# Antibody Fv mutants against GarA

Target, glycogen accumulation regulator GarA: MILKLTPLIKGSGPSILLQRPIYLVGRHRECDLRLDLPKISRRHCCLALAYDRLFIRDLGSRNGVRVNGRDVAETQLFRGDEIAIGPLIFRVEEEIPRGASPSPASASRRTSASPQGADEPPEIDLVPLDDV

Starting Fv, numbered sequentially along each chain: VH: QVQLVQSGAEVKKPGASVKVSCKGSGYAFNIAFIHWVRQAPGQRLEWIGEIDVLDSDPYYNQKFKGRVTLTVDISASTAYMELSSLRSEDTAVYYCARDAEDIVIFPQLGVWGQGTLVTVSS VL: DVVMTQSPLSLPVTPGEPASISCRSSQSLLSSVGLIELNWYLQKPGQSPQLLIYGASNRASGVPDRFSGSGSGTDFTLKISRVEAEDVGVYYCMQSLSAPWTFGQGTKVEIK

Co-folded model of the target and the binder:
């Protein structure tokens, strides 16, 4: 299973595939996801992926991180969550393999889990993405 | 409509400096980076560098090491590129550019100034 | 620096016919977040460049659907399904994965 961030802005660009253990997100050139807006801090947040579990941590950004409309310092993300990184909004989705259609019912089961143990980055196995 | 309007053409002697301005209209500076690109006659486009307008933090193509300075005046919505120690091979059209408003994920240079011809001749 | 190589460098066309331009990079343009950092521009005579395609295959706002981009890894193609007279100019590919950003040599498209 491959998780992705899908921009919710009209005229959406490509989705962002999450296959590496840790991503630095921000305005700075050294970020893995470089976002070209003044309201994004240079080092805004990080994303961590472990065993299909996705976490987000605010790195002291000026405009914060929200998950489903609530400000967070750090939390686990689930399929269907809407995250705001400063002024940008993304939905956490599963990458759909070519010619396949995932069941909507599978996504709803995972939204009932309570967030737990989000204080440390999880240990992560990286699966290489085939070229899309 | 976002626009970038550049200063007029310049003629310089070798060894001089040139400073090109790039003024943004409307929301043109509601973006983090202004890029500079040049095109010598009959040559490909060449990226000079970029500047983070909020922090006034430039990053340069190493080819221009020590000769280029990028600055910004946020209150005037104007970016500047200064190139010193001019040579005849610096004759080119110089462009400023930024990303389009609806595409902020990586440099795509969706909005360009009209270009400024800089001619270096003795 | 990442080297970008276009072919052909000159492409005479007949209006109404398809055209295809190739761009090859010296290294993969796939980013760590799964984006392909390859863009296409058209520079019409006497004008500044205009963005046509970003991320290898996404049309920029206002670009006609006769323009399409494809490719992955190191090999990329821009296609024009039916060339119109207004499509003349020089086409450039650009990579934005590894600074400095680099452009191809350009492909001059002109009417036969």
């Amino acid at each position: 299973m491959i998780l992705k961030l899908t921009p919710l802005i009209k005229g959406s660009g490509p989705s962002i595939l999450l296959q590496r253990p840790i991503y630095l997100v921000g305005r700075h050139r050294e970020c893995d996801l470089r976002l070209d807006l003044p309201k994004i801090s240079r080092r805004h947040c990080c994303l961590a992926l472990a065993y299909d579990r996705l976490f987000i941590r605010d790195l002291g950004s000026r405009n914060g991180v929200r998950v489903n409309g609530r400000d967070v310092a750090e939390t686990q993300l689930f399929r269907g969550d809407e995250i705001a990184i400063g002024p940008l909004i993304f939905r956490v989705e599963e990458e759909i393999p070519r010619g396949a259609s995932p069941s909507p019912a599978s996504a709803s089961r995972r939204t009932s889990a309570s967030p737990q143990g989000a204080d440390e980055p999880p240990e992560i196995d990286l699966v290489p993405l085939d070229d899309v | 409509q976002v626009q970038l309007v550049q200063s007029g053409a310049e003629v310089k002697k070798p060894g001089a400096s040139v400073k090109v301005s790039c003024k943004g209209s409307g929301y043109a500076f509601n973006i983090a980076f202004i890029h500079w690109v040049r095109q010598a006659p009959g040559q490909r486009l060449e990226w000079i560098g970029e500047i983070d307008v909020l922090d006034s933090d430039p990053y340069y193509n190493q080819k221009f090491k020590g000769r280029v300075t990028l600055t910004v005046d946020i209150s005037a919505s104007t970016a500047y590129m200064e190139l010193s120690s001019l040579r005849s091979e610096d004759t080119a059209v110089y462009y400023c550019a930024r990303d389009a408003e609806d595409i902020v994920i990586f440099p795509q240079l969706g909005v360009w100034g009209q270009g400024t011809l800089v001619t270096v001749s003795s | 620096d990442v080297v970008m190589t276009q072919s052909p460098l000159s492409l005479p066309v007949t209006p109404g016919e398809p055209a295809s331009i190739s761009c090859r990079s010296s290294q993969s343009l796939l980013s760590s977040v799964g984006l392909i950092e390859l863009n296409w521009y058209l520079q019409k005579p006497g004008q500044s460049p205009q963005l046509l395609i970003y991320g290898a295959s996404n049309r920029a706002s206002g670009v006609p659907d006769r323009f399409s981009g494809s490719g992955s890894g190191t090999d990329f193609t821009l296609k024009i399904s039916r060339v119109e007279a207004e499509d003349v100019g020089v086409y450039y590919c650009m990579q934005s994965l590894s600074a400095p950003w680099t452009f191809g040599q350009g492909t001059k498209v002109e009417i036969k």

All structures and binding effects here are model predictions, so experiments might show something different.

## VH D55N and VL Y54W

VH D55N with VL Y54W is predicted to be very unfavorable for binding, and the mutant cannot be placed reliably on GarA. VH Asp55 in CDR-H2 forms salt bridges with GarA Arg27 and Arg42, while framework VL Tyr54 only grazes GarA Gly13 and Pro14. Losing the charge is a plausible cause, but neither mutation is tested alone.

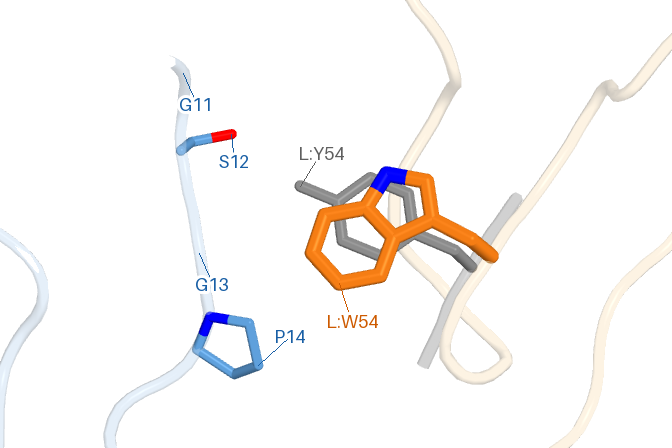
VL Y54W near GarA Gly13 and Pro14, with the old side chain gray, the new one orange and target residues blue. The close-ups each come from a single predicted structure, whose polar contacts are dashed; the text counts only contacts that most of the models share.

## VH A32Y and F33D

With VH A32Y and F33D, the binder is expected to grip GarA far worse. Both original CDR-H1 residues make backbone hydrogen bonds to GarA Asp36, and VH Phe33 also lies against GarA Arg27 and Arg34. No dependable pose emerges; added bulk, the lost ring or a new acid near GarA Asp36 could each contribute.

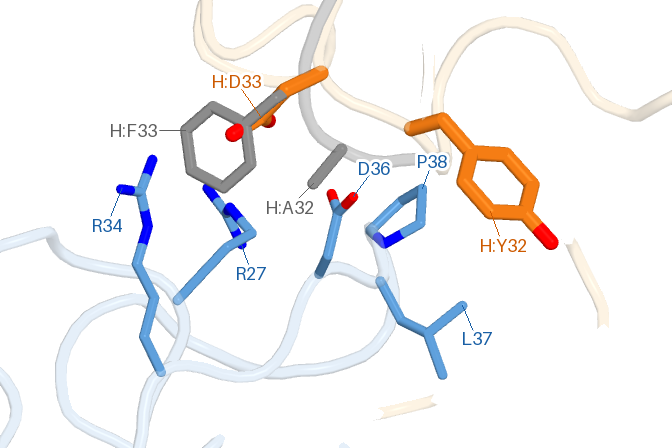
VH A32Y and F33D laid onto the starting pose, with GarA Arg27, Arg34 and Asp36.

## VH I31N

For VH I31N, the predicted outcome is a large loss of affinity. VH Ile31 rests against GarA Asp36, whereas the mutant's placement is uncertain. Asparagine is similar in size but polar, suggesting that nonpolar packing matters here.

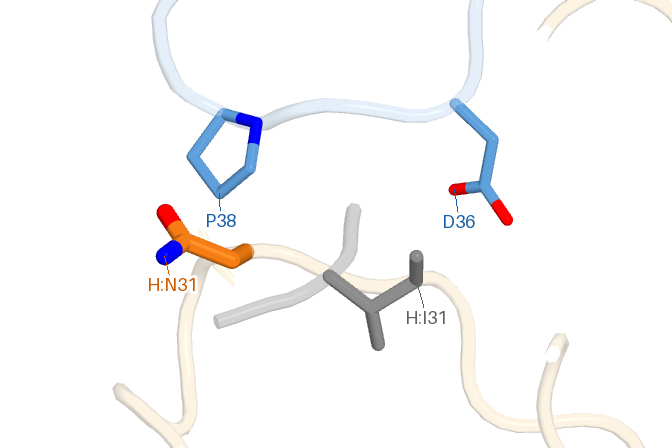
VH I31N laid onto the starting pose, beside GarA Asp36 and Pro38.

## VL S32Y

The VL S32Y mutant shows much poorer predicted binding. VL Ser32 in CDR-L1 touches GarA Arg20 and makes a backbone hydrogen bond to GarA Tyr23. A rigid aromatic ring may not fit there, though no trustworthy pose is available to check.

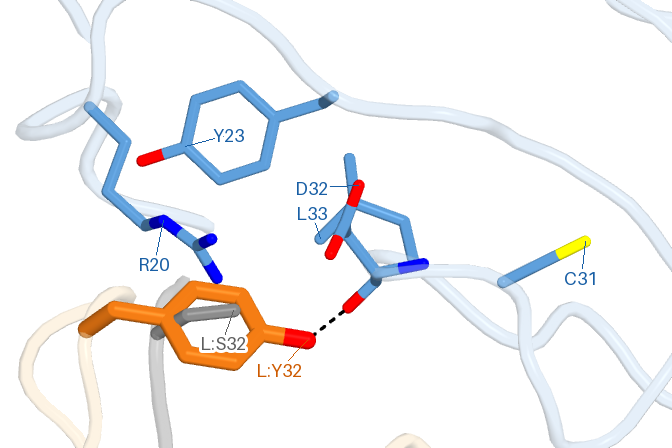
VL S32Y among GarA Arg20, Tyr23 and Asp32.

## VH L54Q

VH L54Q is computed to be strongly unfavorable for binding. VH Leu54 leans on GarA Arg27, whose long side chain offers some nonpolar surface. Polar glutamine may cover that surface less well, but its contacts are unresolved.

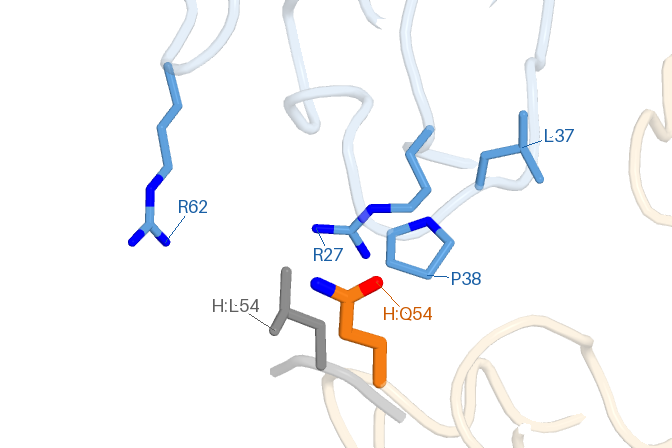
VH L54Q with GarA Arg27, Leu37 and Pro38.

## VH N30R and L54D

With VH N30R and L54D, the modelled grip is far weaker. VH Asn30 only brushes GarA Pro38, and the mutant has no convincing pose. Replacing VH Leu54 again puts a polar residue where nonpolar packing met GarA Arg27, although the two effects cannot be separated.

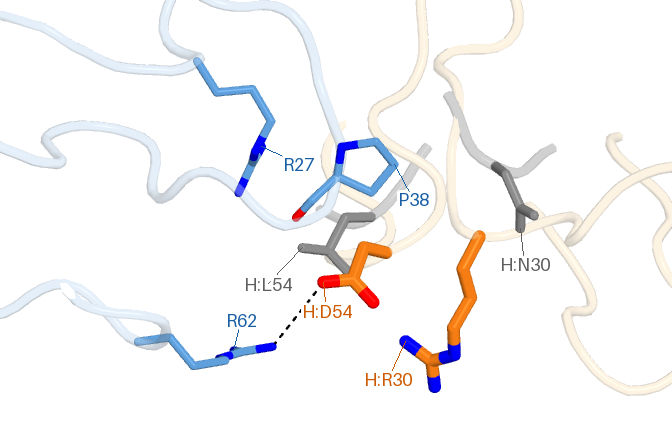
VH N30R and L54D with GarA Arg27, Pro38 and Arg62.

## VH D102M

The prediction for VH D102M is a loss of affinity. VH Asp102 in CDR-H3 skims GarA Lys10 and Gly11, while methionine settles against GarA Ser12. A long hydrophobic side chain may be a poor match for this polar loop.

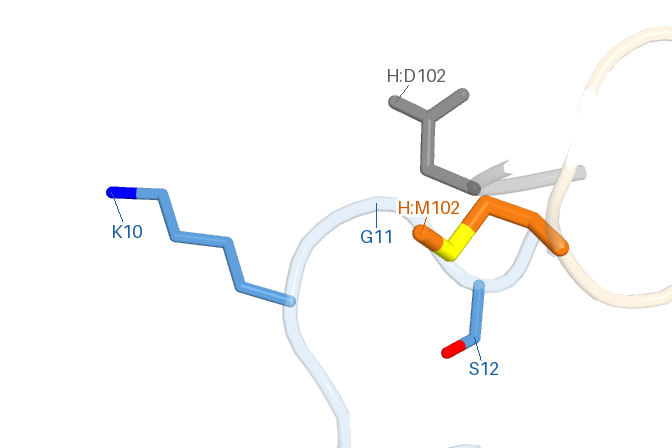
VH D102M beside GarA Lys10, Gly11 and Ser12.

## VH N30T

The VH N30T mutant shows far poorer computed binding and cannot be positioned with confidence. The faint contact between VH Asn30 and GarA Pro38 does not explain so large an effect.

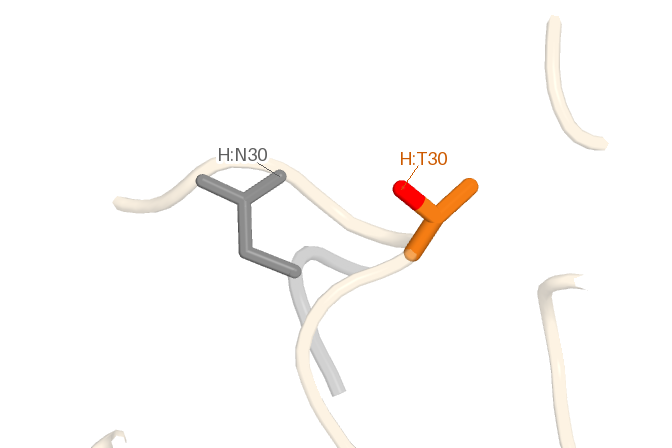
VH N30T, with no GarA residue close enough to draw.

## VH D102G and I105F

Together, VH D102G and I105F are predicted to be highly unfavorable for binding. Both original contacts are light: VH Asp102 with GarA Lys10 and Gly11, and VH Ile105 with GarA Pro14 and Arg34. The mutant's pose is unreliable, leaving the cause open. The starting Fv is still the running best.

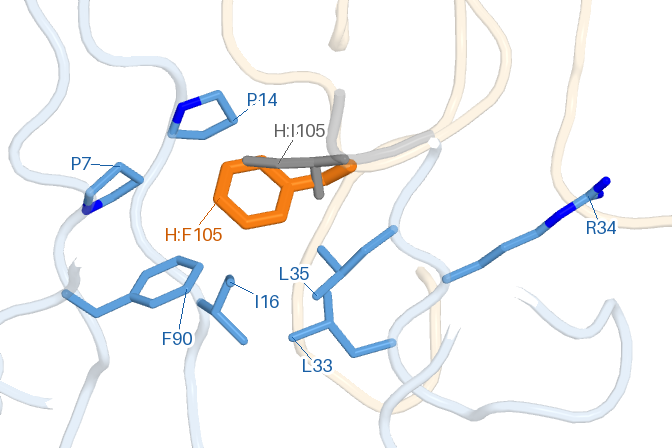
VH I105F laid onto the starting pose, with GarA Pro14, Arg34, Leu35 and Phe90.

## VH P107W

With VH P107W, the binder is predicted to grip GarA better. Proline scarcely reaches GarA Arg34; tryptophan hydrogen-bonds to that residue's backbone and spreads across GarA Arg34, Leu35 and Asp36. Neighboring VH Phe106 also gains contact with GarA Pro14. The benefit may come from these contacts, from releasing proline's backbone constraint, or both. This mutant becomes the running best.

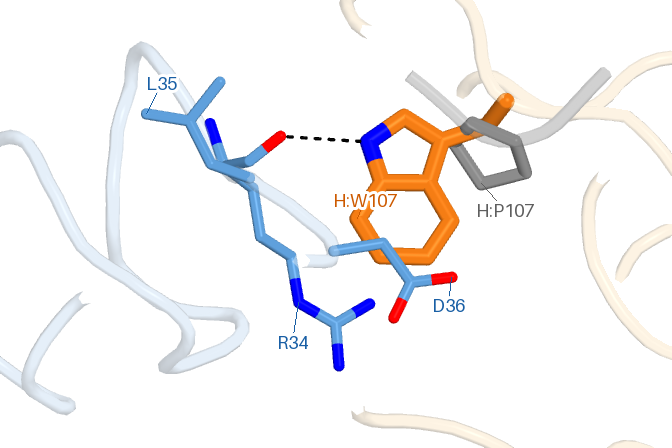
VH P107W beside GarA Arg34, Leu35 and Asp36.

## VL S32R

For VL S32R, the predicted outcome is little change in affinity. Arginine gains a salt bridge with GarA Asp32, but sits against the like-charged GarA Arg20, and the hydrogen bond to GarA Tyr23 disappears. These effects may cancel. The running best keeps serine.

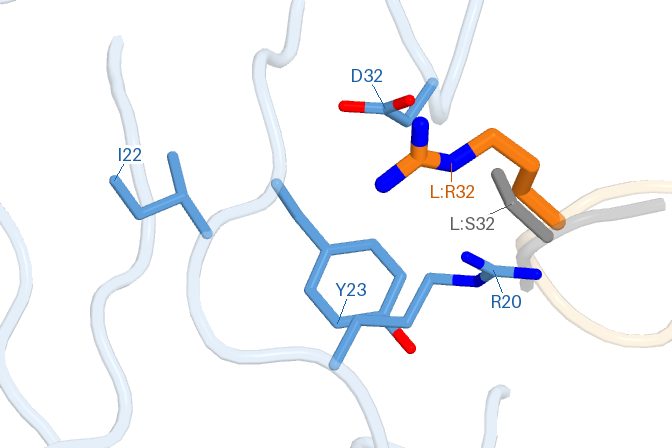
VL S32R among GarA Arg20, Tyr23 and Asp32.

## VH D99N

The VH D99N mutant shows better predicted binding. VH Asp99 presses against GarA Asp36, bringing two negative charges together. Asparagine keeps the packing and adds a hydrogen bond, probably turning repulsion into attraction with little change in shape. The mutation joins VH P107W in the running best.

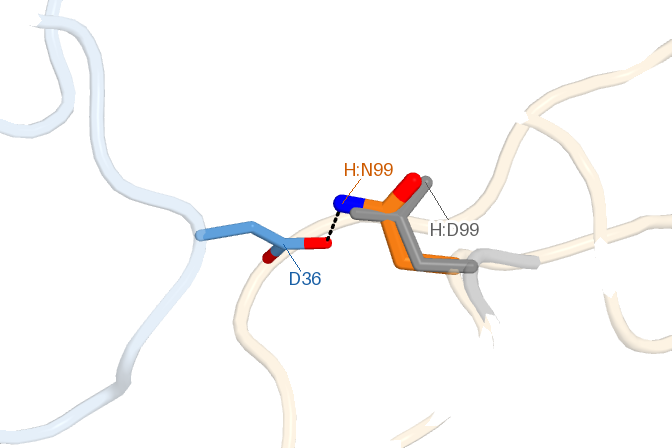
VH D99N next to GarA Asp36.

## VH D102G and F106L

VH D102G with F106L is modelled as favorable for binding. Local contacts hardly change: VH Gly102 stays at the fringe of GarA Gly11 and Ser12, and VH Leu106 still meets GarA Pro14. Elsewhere, VH Val104 gains packing and a backbone-to-backbone hydrogen bond with GarA Asp36, VH Ala32 gains contact with GarA Leu37, and VL Val33 loses GarA Leu33. The smaller residues may let CDR-H3 settle differently, though neither can be credited alone. Both are carried forward.

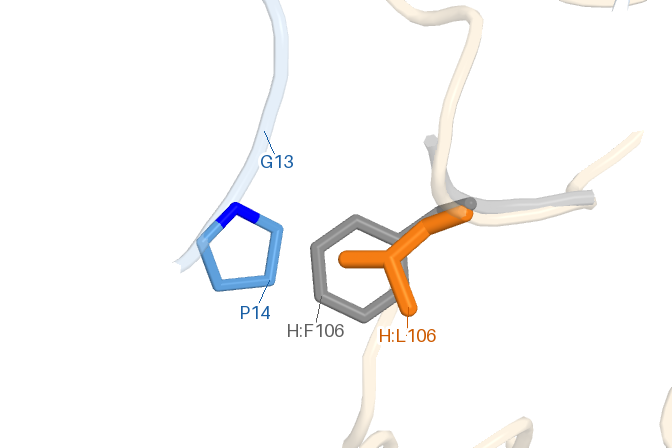
VH F106L beside GarA Gly13 and Pro14.

## VH W107D

With VH W107D, the expected grip is about the same. Aspartate trades tryptophan's packing and hydrogen bond for a salt bridge with GarA Arg34, while approaching the like-charged GarA Asp36. VH Val104 and Ile105 gain backbone hydrogen bonds with GarA Ser12, and VL Val33 regains GarA Leu33, which may compensate. Tryptophan stays in the running best.

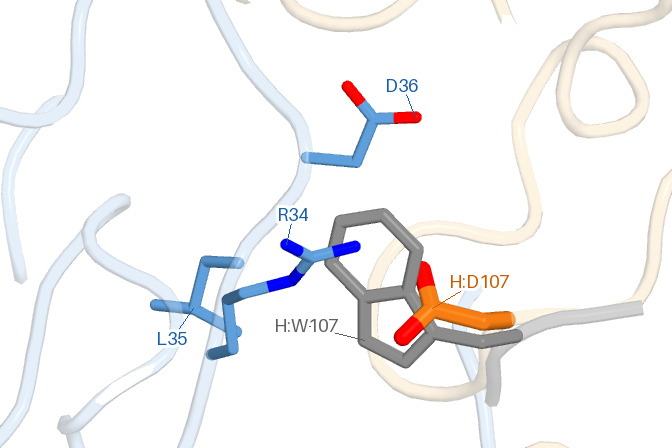
VH W107D with GarA Arg34, Leu35 and Asp36.

## VH D55E and V104P

The prediction for VH D55E with V104P is essentially no change in affinity. VH Glu55 keeps the salt bridge to GarA Arg27 but merely touches GarA Arg42. VH Pro104 preserves the backbone bond to GarA Asp36 and the packing against GarA Leu37 and Leu88. VH Ala32 loses GarA Leu37, and VH Ile105 loses GarA Ser12. The surviving contacts appear sufficient, but neither mutation is kept.

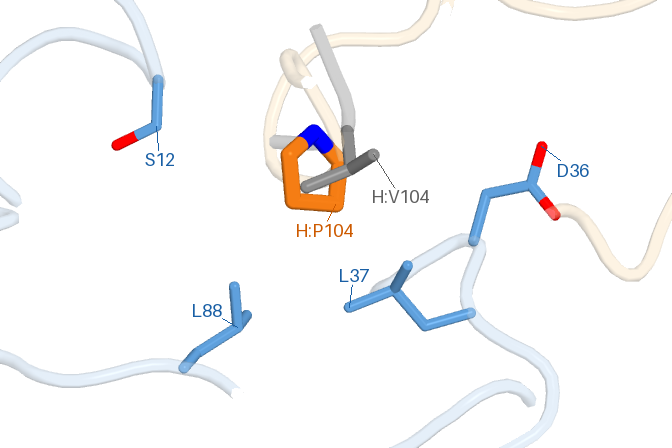
VH V104P among GarA Asp36, Leu37 and Leu88.

## VH I31L

The VH I31L mutant shows roughly unchanged computed binding. Leucine rests against GarA Asp36 as isoleucine does. Taken with the asparagine result, this suggests that nonpolar character matters more than branching. The running best retains isoleucine.

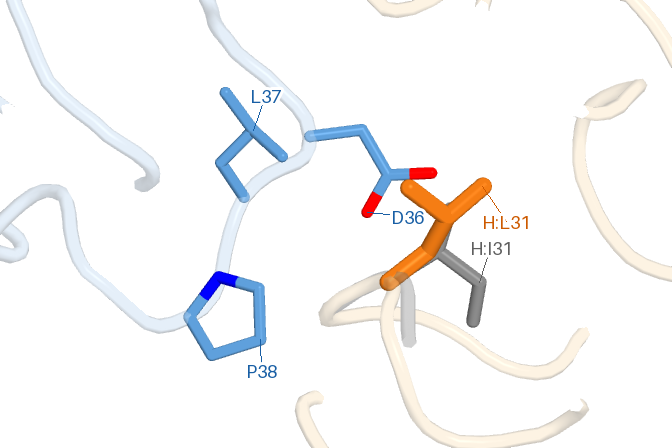
VH I31L near GarA Asp36, Leu37 and Pro38.

## VH A32D and VL L35S

VH A32D with VL L35S is predicted to be unfavorable for binding. VH Asp32 brings a negative charge beside GarA Asp36, which loses its backbone hydrogen bonds from VH positions 32 and 33 and its contact with VH Ile31. VL Ser35 gives up most of leucine's packing against GarA Pro14 and Ile16. Either change could outweigh the gains elsewhere, including a backbone bond between VH Val104 and GarA Ser12. Neither is kept.

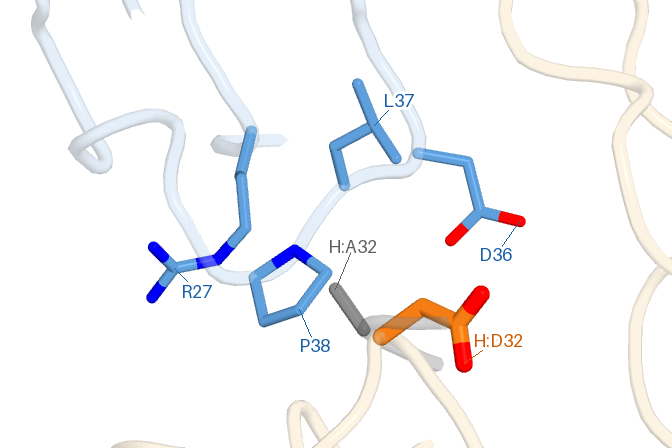
VH A32D with GarA Arg27, Asp36 and Leu37.

## The overall best and what GarA wants

The overall best carries VH D99N, D102G, F106L and P107W, all in CDR-H3, and is predicted to bind far better than the starting Fv.

Final Fv: VH: QVQLVQSGAEVKKPGASVKVSCKGSGYAFNIAFIHWVRQAPGQRLEWIGEIDVLDSDPYYNQKFKGRVTLTVDISASTAYMELSSLRSEDTAVYYCARNAEGIVILWQLGVWGQGTLVTVSS VL: DVVMTQSPLSLPVTPGEPASISCRSSQSLLSSVGLIELNWYLQKPGQSPQLLIYGASNRASGVPDRFSGSGSGTDFTLKISRVEAEDVGVYYCMQSLSAPWTFGQGTKVEIK

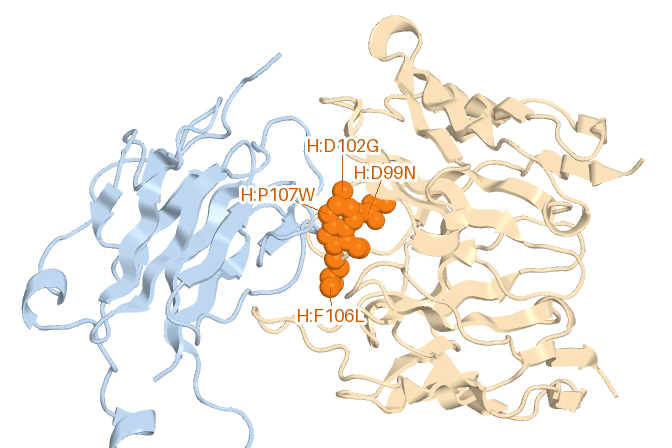
The final complex, with GarA pale blue, the Fv pale orange and side chains that differ from the start as orange spheres.

The predictions favor surrounding GarA Asp36 with neutral partners: an aliphatic residue at VH 31, the backbones of small VH Ala32 and aromatic VH Phe33, and an amide at VH 99. Acids suit VH 50, 52, 55 and 57, which together pair with GarA Arg27, Arg29, Arg34 and Arg42, while VH Leu54 and Tyr59 add packing.

In CDR-H3, they favor nonpolar residues at VH 104 to 106, covering GarA Pro14, Leu35, Leu37, Leu88 and Phe90. VH Gly102 is favored alongside VH Leu106, but not alongside VH Phe105. At VH 107, tryptophan and aspartate both engage GarA Arg34 and fare similarly. In CDR-L1, serine or arginine suits VL 32, while hydrophobic VL Val33 and Leu35 cover GarA Ile16.

The predictions argue against acids at VH 32, 33 or 99, polar replacements at VH 31 or 54, methionine at VH 102, tyrosine at VL 32, replacing VH Asn30 and neutralizing VH Asp55. The cautions for VH 32, 33 and 55 rest on double mutants and are less certain.